# Fitting an antibody to the helices of a P-II protein

This site on nitrogen regulatory protein P-II 1/P-II 2 from Streptacidiphilus poses a mixed chemical problem. Aspartates that need polar partners lie beside exposed leucine, valine and alanine side chains, with an arginine nearby. An antibody Fv must cover the nonpolar surface without burying unpartnered charges. Every structure and outcome here is computed, and none is measured in a laboratory.

Target: MKLITAVLPASGFERVHEALRTLGIPGVTVTTVFARGVGPAHDEVYRGTRRRVELQPAVRLDLVTPDADAPDIVHVIAVAGVRGSIWVTPVERVVRIRTREWGETAL

Starting Fv: VH: DVKLVESGGGLVKLGGSLKLSCAASGFTLSEFVMSWVRQTPEKRLELVAVILRSSSIKYYPDTVKGRFTISRDNAQNTLYLQMSSLKSEDTALYYCARTDSYETLGFDYWGQGTTLTVSS VL: DVVMTQTPLSLPVSLGDQASISCRSSQSLLNSNGDNNLHWYLQKPGQSPKLLIYKASNRFSGVPDRFSGSGSGTDFTLKISRVEAEDLGVYFCSQSIFVHYTFGGGTKLEIK

Folding the sequences together gives this model.
């Protein structure tokens, strides 16, 4: 099993989410984050002081998939996304709490 | 050499069923995303179904969703399309096609096709 | 769905002419890796489609260098520098931005 994680600017999230929905991927977790490098840095005035703002609001997306499908799902996210980063982490075990199913049947 | 050979086409009545086969050689079918693409009598190309490498994820456009099922037998290196509730608009030449999702991202190899004719 | 529009629908040429075929998409085909998810296929008479150009500008294996692809985003062009008899047939563009792959309506390259 693989955990696929993507950090996207908010403007790219809807297109990625629709692409994953079209594939019928049910287990997508979405988290609001701040990230450096998802948008251009800019200056803001805060309490009369100019400062460099590098952390931008972003969306983190997580899903678990069989090993064989991970490259295809990474491809789908990369194709649908405008900007962002994707990484893949091995998952030792997956269990569905309600049914206690293990592995791919737990998804 | 990569080769795809479709079979199982024919004449079927409205509402009927038919199963198409695609025999693959020169590559391992389970290592690739596979698709069925049809060519209508008007010569338009339309996606019919996609199956990802584990066979757990499948995609169908709305025109065929619920009527068609893509599957494969990795031991026989064969792709299938089970069709049911056939309509006149399903009349077409059906191709199986391979995608290399690492390099080309397109359909890098196609079979010669098998013809389905749906008659009233 | 991503709509692919090809022009012209028919392109009569003489052998040795330069030919140019246009493909426009309803959405940008540029992905986060900088690749354009636009592909060109040639279907010769009585044959299945064959991949010609992938990712807008890359020739597939065995494709002569008289074929070239260009464009980015929504506007793409296929050029043939010197048309040969074996180049005759129908050219299709296609997008792969989502699993719902869509095709242009085709351009028939034929002798005047």
């Amino acid at each position: 099993m693989k955990l696929i994680t993507a950090v996207l600017p908010a403007s790219g999230f809807e297109r990625v989410h629709e692409a994953l929905r079209t594939l019928g991927i049910p287990g997508v977790t979405v988290t609001t984050v701040f990230a450096r490098g998802v948008g251009p840095a800019h200056d803001e005035v805060y309490r009369g002081t100019r400062r460099r703002v590098e952390l931008q609001p972003a969306v983190r997306l997580d899903l678990v998939t069989p090993d064989a499908d991970a490259p295809d799902i990474v491809h789908v996210i990369a194709v649908a996304g405008v900007r962002g980063s994707i990484w893949v982490t091995p998952v030792e075990r997956v269990v569905r709490i309600r049914t206690r199913e293990w592995g791919e049947t737990a998804l | 050499d990569v080769k795809l050979v479709e079979s199982g086409g024919g004449l079927v009545k409205l509402g009927g069923s038919l199963k198409l086969s695609c025999a693959a050689s020169g590559f391992t079918l389970s290592e690739f995303v596979m698709s069925w693409v049809r060519q209508t009598p008007e010569k338009r190309l339309e996606l019919v179904a996609v199956i990802l490498r584990s066979s757990s994820i499948k995609y169908y456009p709305d025109t065929v969703k619920g009527r068609f099922t893509i599957s494969r037998d990795n031991a026989q290196n064969t792709l299938y399309l089970q069709m049911s509730s056939l309509k006149s608009e399903d009349t077409a030449l059906y191709y199986c096609a391979r995608t290399d999702s690492y390099e080309t991202l397109g359909f890098d190899y196609w079979g010669q096709g098998t013809t389905l004719t749906v008659s009233s | 769905d991503v709509v692919m529009t090809q022009t012209p629908l028919s392109l009569p040429v003489s052998l040795g002419d330069q030919a140019s075929i246009s493909c426009r998409s309803s959405q940008s085909l540029l992905n986060s890796n900088g690749d354009n998810n636009l592909h060109w296929y040639l279907q010769k008479p009585g044959q299945s489609p064959k991949l010609l150009i992938y990712k807008a500008s890359n020739r597939f294996s065995g494709v002569p260098d008289r074929f070239s692809g260009s464009g980015s985003g929504t506007d793409f062009t296929l050029k043939i520098s010197r048309v040969e008899a074996e180049d005759l047939g129908v050219y299709f563009c296609s997008q792969s931005i989502f699993v719902h792959y869509t095709f242009g309506g085709g351009t028939k390259l034929e002798i005047k």

Numbering is sequential along each chain. Antibody residues carry VH or VL, and all others belong to the target. Each trial modifies the template, meaning the best design so far.

## CDR-L3, CDR-H2 and their neighbours

Q: VL Phe98 rests against the target's Arg15, Ala19 and Ala80. If VL Phe98 to Glu were made, would predicted binding suffer?

A: Yes, it would. The variant has no reliable modelled pose. Glutamate could in principle pair with Arg15, but it probably replaces a ring poorly over the alanines.

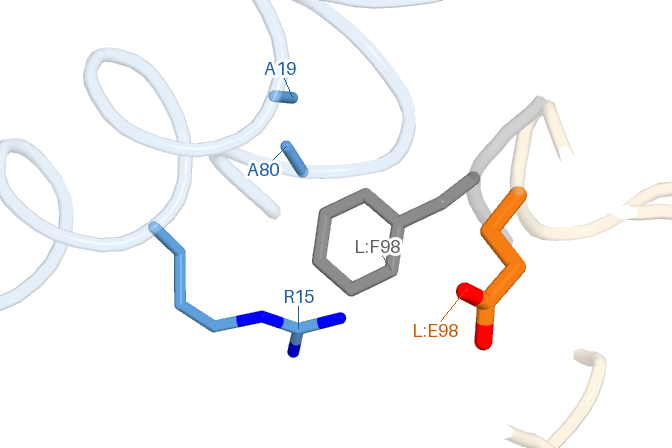
VL Phe98 to Glu, with the old side chain gray, the new one orange, and target Arg15, Ala19 and Ala80 blue. The close-ups each come from a single predicted structure, whose polar contacts are dashed; the text counts only contacts that most of the models share.

Q: VH Tyr59 touches Thr22, and VL Asn37 touches Val79. If VH Tyr59 to Glu and VL Asn37 to Gln were the only differences, would predicted binding remain the same?

A: Yes, roughly, and the template stays. The glutamine still meets Val79, while the glutamate only grazes Thr22 and Leu23. Contacts with His75 and Ala80 lapse elsewhere.

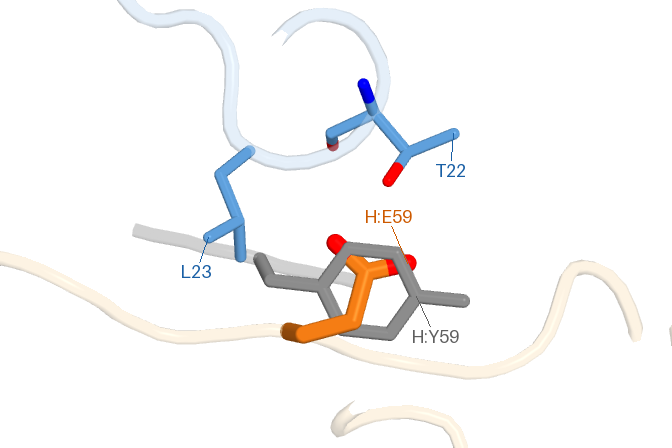
VH Tyr59 to Glu beside target Thr22 and Leu23.

Q: VH Ser54 hydrogen-bonds to Asp69 through its backbone and side chain. Is VH Ser54 to Glu likely to strengthen modelled binding?

A: No, it probably weakens it. No dependable pose emerges, but replacing a hydroxyl with a carboxylate beside Asp69 plausibly turns attraction into repulsion.

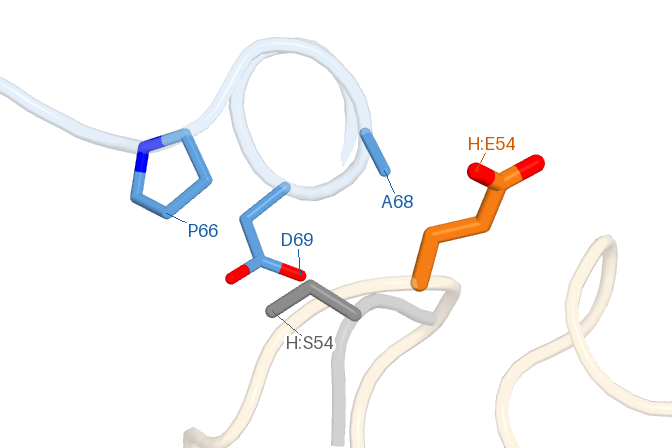
VH Ser54 to Glu, laid onto the template's pose, near target Pro66, Ala68 and Asp69.

Q: VH Leu52 lies against Asp72, and VL Ile97 against Arg15 and Val79. Which better describes the variant with VH Leu52 to Phe and VL Ile97 to Met: a stronger predicted binder or a weaker one?

A: A weaker one, with no trustworthy pose. The larger ring or the longer, more flexible methionine may fit poorly, but their effects cannot be separated.

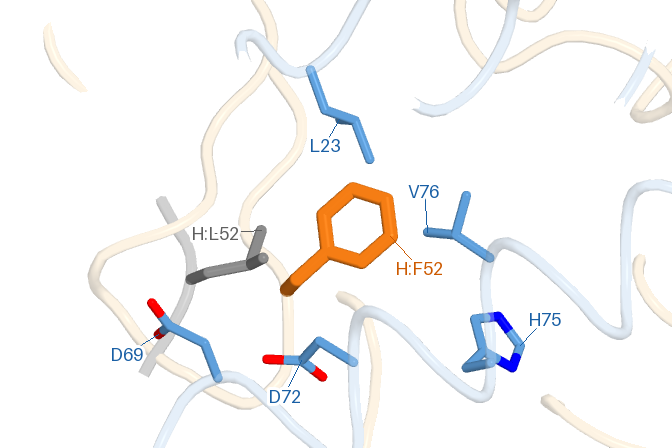
VH Leu52 to Phe among target Leu23, Asp69, Asp72, His75 and Val76.

## The helix from Asp72 to Val79

Q: VH Val33 only brushes Asp72, and VL Val99 sits on Leu23. With VH Val33 to Asn and VL Val99 to Met, is the variant predicted to bind worse than the template?

A: No, it is about equivalent, and is not kept. The asparagine hydrogen-bonds to Asp72 and the methionine spans Leu23 and Asp72, while VH Leu52 shifts from Asp72 to Asp69. The new bond may only repay the cost of displacing water.

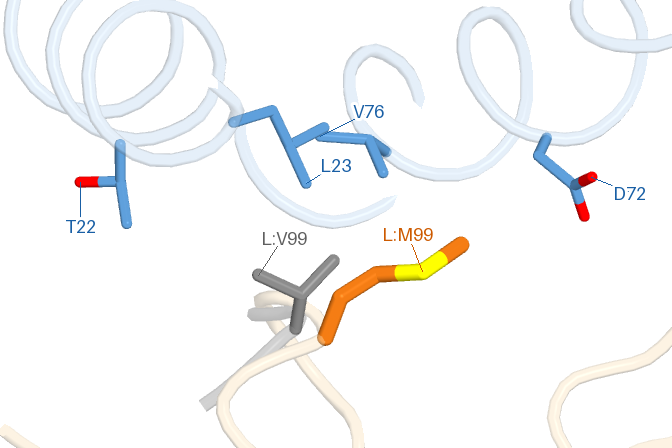
VL Val99 to Met near target Thr22, Leu23, Asp72 and Val76.

Q: VH Val33 thus remains at the fringe of Asp72. If VH Val33 to Trp were made, would predicted binding suffer?

A: No, it would improve, and this variant becomes the template. The indole hydrogen-bonds to Asp72 and covers Asp72, His75 and Val76, though VL Phe98 leaves Ala80. Since asparagine also bonds to Asp72, the broad ring surface likely makes the difference.

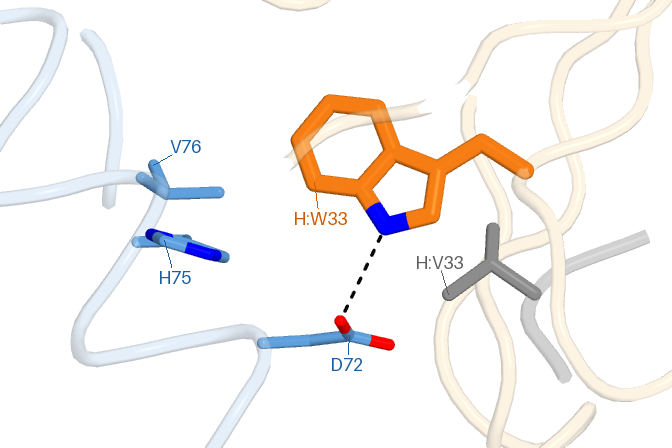
VH Val33 to Trp with target Asp72, His75 and Val76.

Q: VH Leu105 and VL Asn31 both touch Val79 in this template. If VH Leu105 to Asp and VL Asn31 to Ser were the only differences, would computed binding remain the same?

A: No, it would increase, and both substitutions carry forward. The aspartate hydrogen-bonds to His75, which VH Ser101 now also leans on. The new serine stays against Val79 and bonds to its backbone. Either new bond could account for the gain.

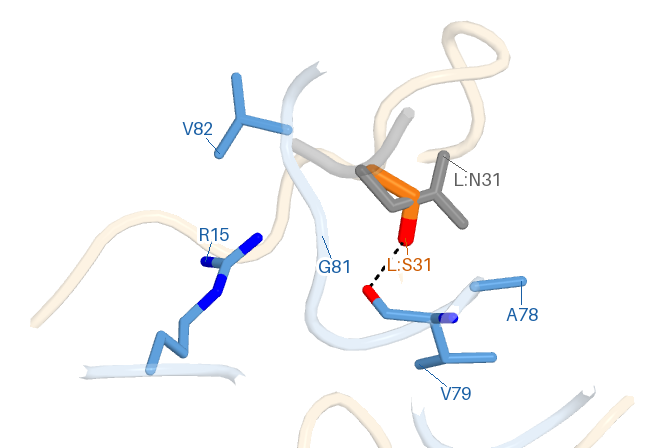
VL Asn31 to Ser near target Arg15, Ala78, Val79, Gly81 and Val82.

## CDR-H2 and the acidic patch

Q: VH Leu52 contacts Asp72, while VH Ser54 touches Ala68 and bonds to Asp69. Are VH Leu52 to Gln and VH Ser54 to Phe together likely to strengthen binding?

A: No, the prediction is much weaker binding. The glutamine still meets Asp72, but the phenylalanine merely skims Ala68 and Asp72. Asp69 loses its hydrogen bonds from both VH position 54 and VH Ser56, probably leaving its charge poorly satisfied.

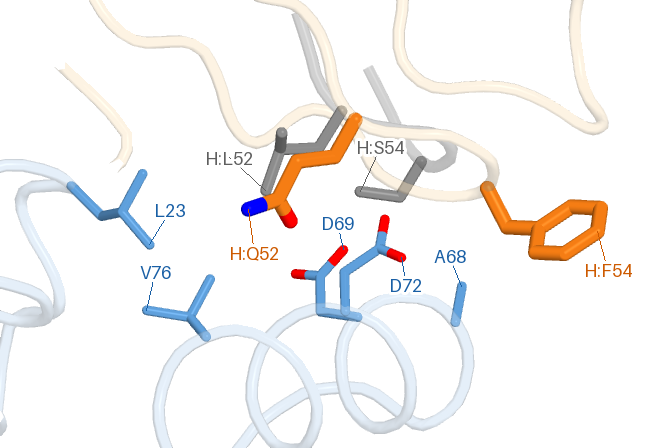
VH Leu52 to Gln and VH Ser54 to Phe around target Ala68, Asp69 and Asp72.

Q: VH Arg53 forms a salt bridge with Asp72, and VH Ile57 nestles against Leu23, Asp69 and Ile73. Do VH Arg53 to Asn and VH Ile57 to Leu give a stronger predicted binder or a weaker one?

A: Neither, so the template stands. The salt bridge goes, but the asparagine keeps a backbone bond to Asp72. The leucine retains the old contacts and reaches Asp72, which also gains a backbone bond from VH Ser54. These additions may compensate, or the bridge may contribute little.

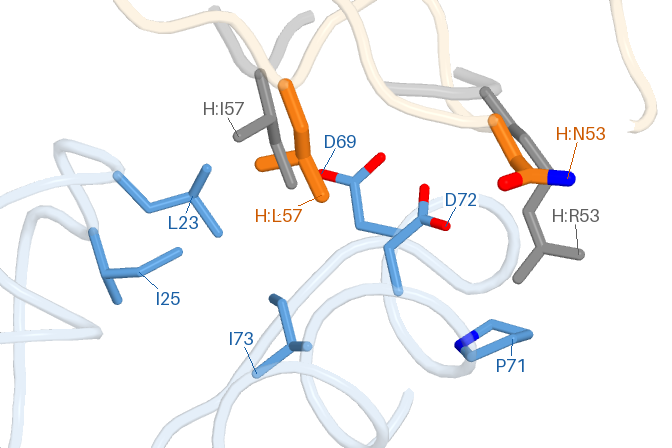
VH Arg53 to Asn and VH Ile57 to Leu near target Leu23, Asp69, Asp72 and Ile73.

Q: VH Leu52 still meets Asp72, and VH Ser54 meets Ala68 and Asp69. With VH Leu52 to Ala and VH Ser54 to Thr, is modelled binding worse?

A: Yes, it is. Both new residues keep those contacts, so they offer no clear explanation. VH Trp33 slips off His75, hinting that the leucine may help support it.

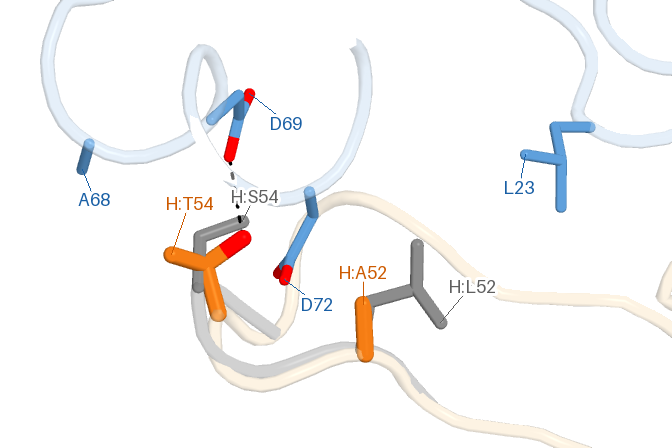
VH Leu52 to Ala and VH Ser54 to Thr with target Leu23, Ala68, Asp69 and Asp72.

Q: VH Ser56 hydrogen-bonds to Asp69. If VH Ser56 to Asn were made, would predicted binding suffer?

A: No, it would hold about steady, and serine stays. The amide keeps the bond and also rests against Asp69, suggesting that either small donor serves.

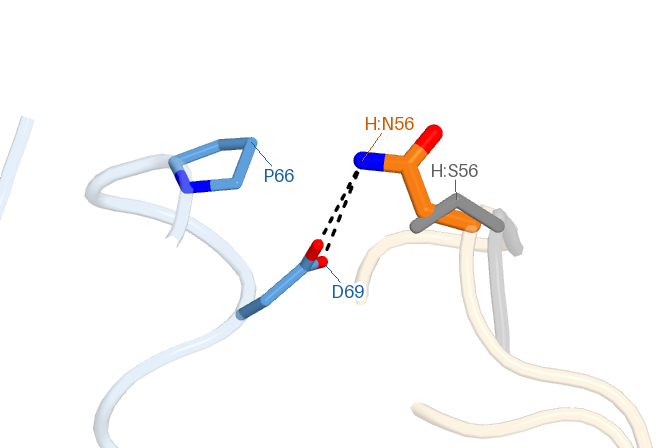
VH Ser56 to Asn beside target Pro66 and Asp69.

Q: VH Ser54 bonds to Asp69, and VL Ser31 to the Val79 backbone. If VH Ser54 to Asn and VL Ser31 to Thr were the only differences, would expected binding remain the same?

A: Yes, about the same, and neither is adopted. Both hydrogen bonds survive, which probably explains the tolerance, although VL Ile97 loses touch with Val79.

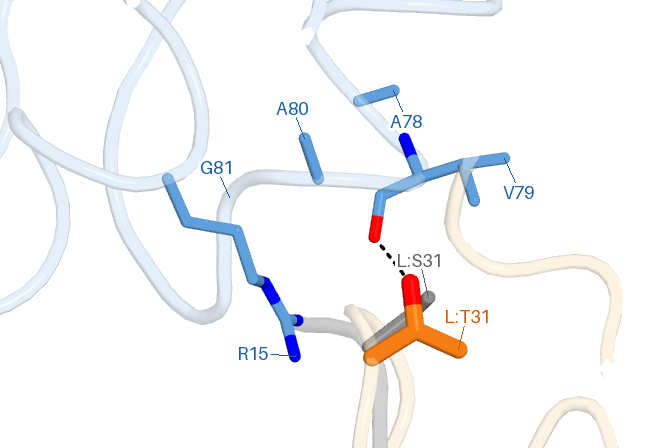
VL Ser31 to Thr near target Arg15 and Ala78 through Gly81.

Q: VH Ser54 sits by Ala68 with its hydroxyl on Asp69. Is VH Ser54 to Tyr alone likely to strengthen predicted binding?

A: No, it probably weakens it. The ring touches Ala68, but the Asp69 bond disappears. Tyrosine presumably holds its hydroxyl too far out to replace serine's.

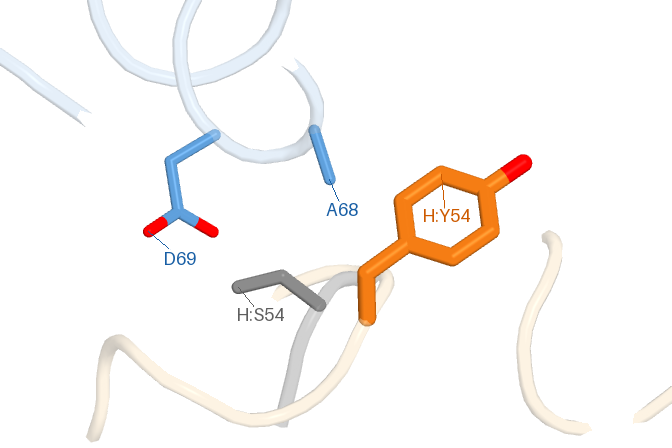
VH Ser54 to Tyr beside target Ala68 and Asp69.

## CDR-H3 and the VL loops at the helix end

Q: VH Ser101 touches His75 and makes a backbone hydrogen bond to it, while VL Asn37 now scarcely reaches Val79. Do VH Ser101 to Thr and VL Asn37 to Gln give a stronger predicted binder or a weaker one?

A: A stronger one, and both enter the template. The threonine lies against His75 without the backbone bond, the longer glutamine settles onto Val79, and VL Ser31 gains a bond to the Ala78 backbone. A snugger fit is plausible, but neither substitution is tested alone, and the same glutamine brings no net gain in its earlier pairing.

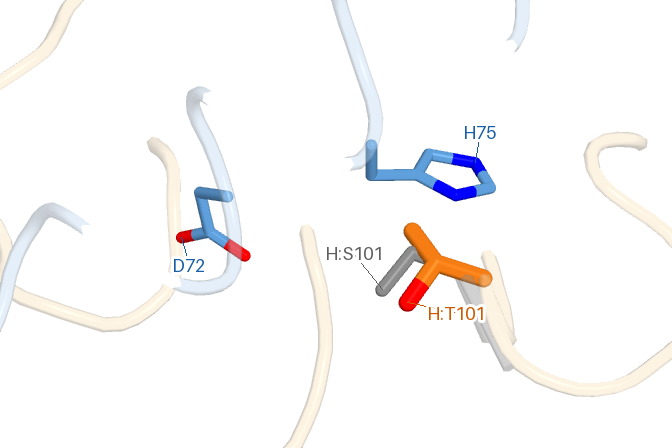
VH Ser101 to Thr with target Asp72 and His75.

Q: VL Ser31 bonds to the backbone of Ala78 and Val79, and VL Asn33 grazes Val82. With VL Ser31 to Phe and VL Asn33 to Val, is computed binding worse?

A: Yes, it is. The phenylalanine covers Ala78 and Val79 without bonding to them, and the valine finds no lasting contact. VL Leu30 loses its bond to Arg15, and VL Ser32 its bonds to Ala78 and Gly81, suggesting that the loop is displaced.

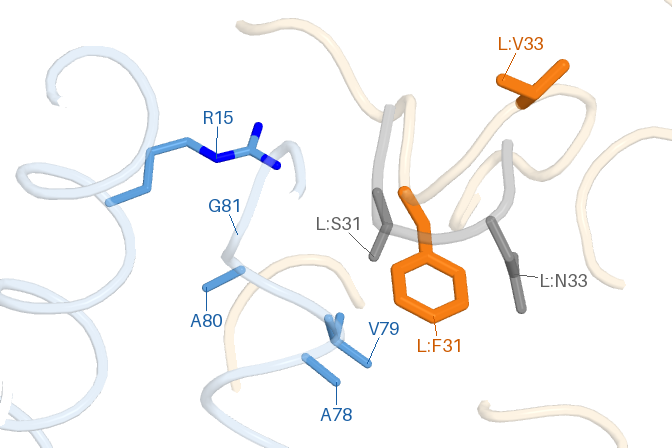
VL Ser31 to Phe and VL Asn33 to Val near target Arg15 and Ala78 through Gly81.

Q: VH Thr101 rests on His75, and VL Ile97 on Arg15 and Val79. If VH Thr101 to Arg and VL Ile97 to Tyr were made, would predicted binding suffer?

A: Yes, severely. The arginine gains a salt bridge with Asp72 and a bond to the Pro71 backbone, and the tyrosine bonds to the backbone of Val79 and Ala80. However, VL Ser31 loses its bonds to Ala78 and Val79, and VL Leu30 its bond to Arg15. The bulkier pair appears to make its contacts at the expense of CDR-L1.

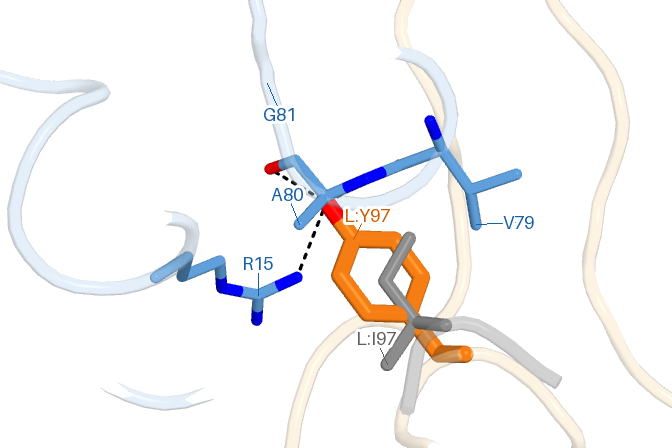
VL Ile97 to Tyr among target Arg15, Val79, Ala80 and Gly81.

## The whole interface

The best design combines VH Val33 to Trp, VH Ser101 to Thr, VH Leu105 to Asp, VL Asn31 to Ser and VL Asn37 to Gln. It is predicted to bind far better than the starting Fv, with a confidently modelled interface.

Final Fv: VH: DVKLVESGGGLVKLGGSLKLSCAASGFTLSEFWMSWVRQTPEKRLELVAVILRSSSIKYYPDTVKGRFTISRDNAQNTLYLQMSSLKSEDTALYYCARTDTYETDGFDYWGQGTTLTVSS VL: DVVMTQTPLSLPVSLGDQASISCRSSQSLLSSNGDNQLHWYLQKPGQSPKLLIYKASNRFSGVPDRFSGSGSGTDFTLKISRVEAEDLGVYFCSQSIFVHYTFGGGTKLEIK

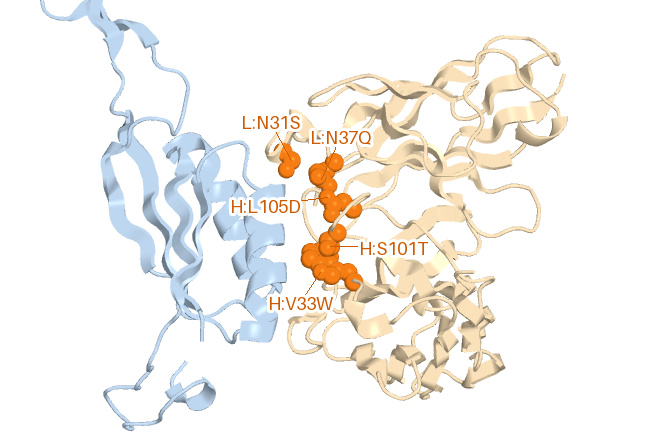
The final complex, with the target pale blue, the Fv pale orange, and side chains that differ from the start as orange spheres.

At the centre, the predictions favor tryptophan at VH 33, bonding to Asp72 while covering His75 and Val76. This is the only gain traced to a single substitution. Aspartate at VH 105 and threonine at VH 101 engage His75, and serine at VL 31 and glutamine at VL 37 engage Val79, though each is favored only as part of a pair.

On either side, they favor compact hydrogen-bond donors: at VH 54 and VH 56 for Asp69, and at VL 31 for the exposed backbone where the helix ends. They also favor keeping the ring of VL Phe98 and, on evidence from paired substitutions only, the aliphatic VH Leu52 and VL Ile97.

They disfavor glutamate at VH 54 or VL 98, aromatic rings at VH 54, and bulky combinations that break the hydrogen bonds of CDR-L1. Preserving those bonds appears to matter more than adding a salt bridge to Asp72.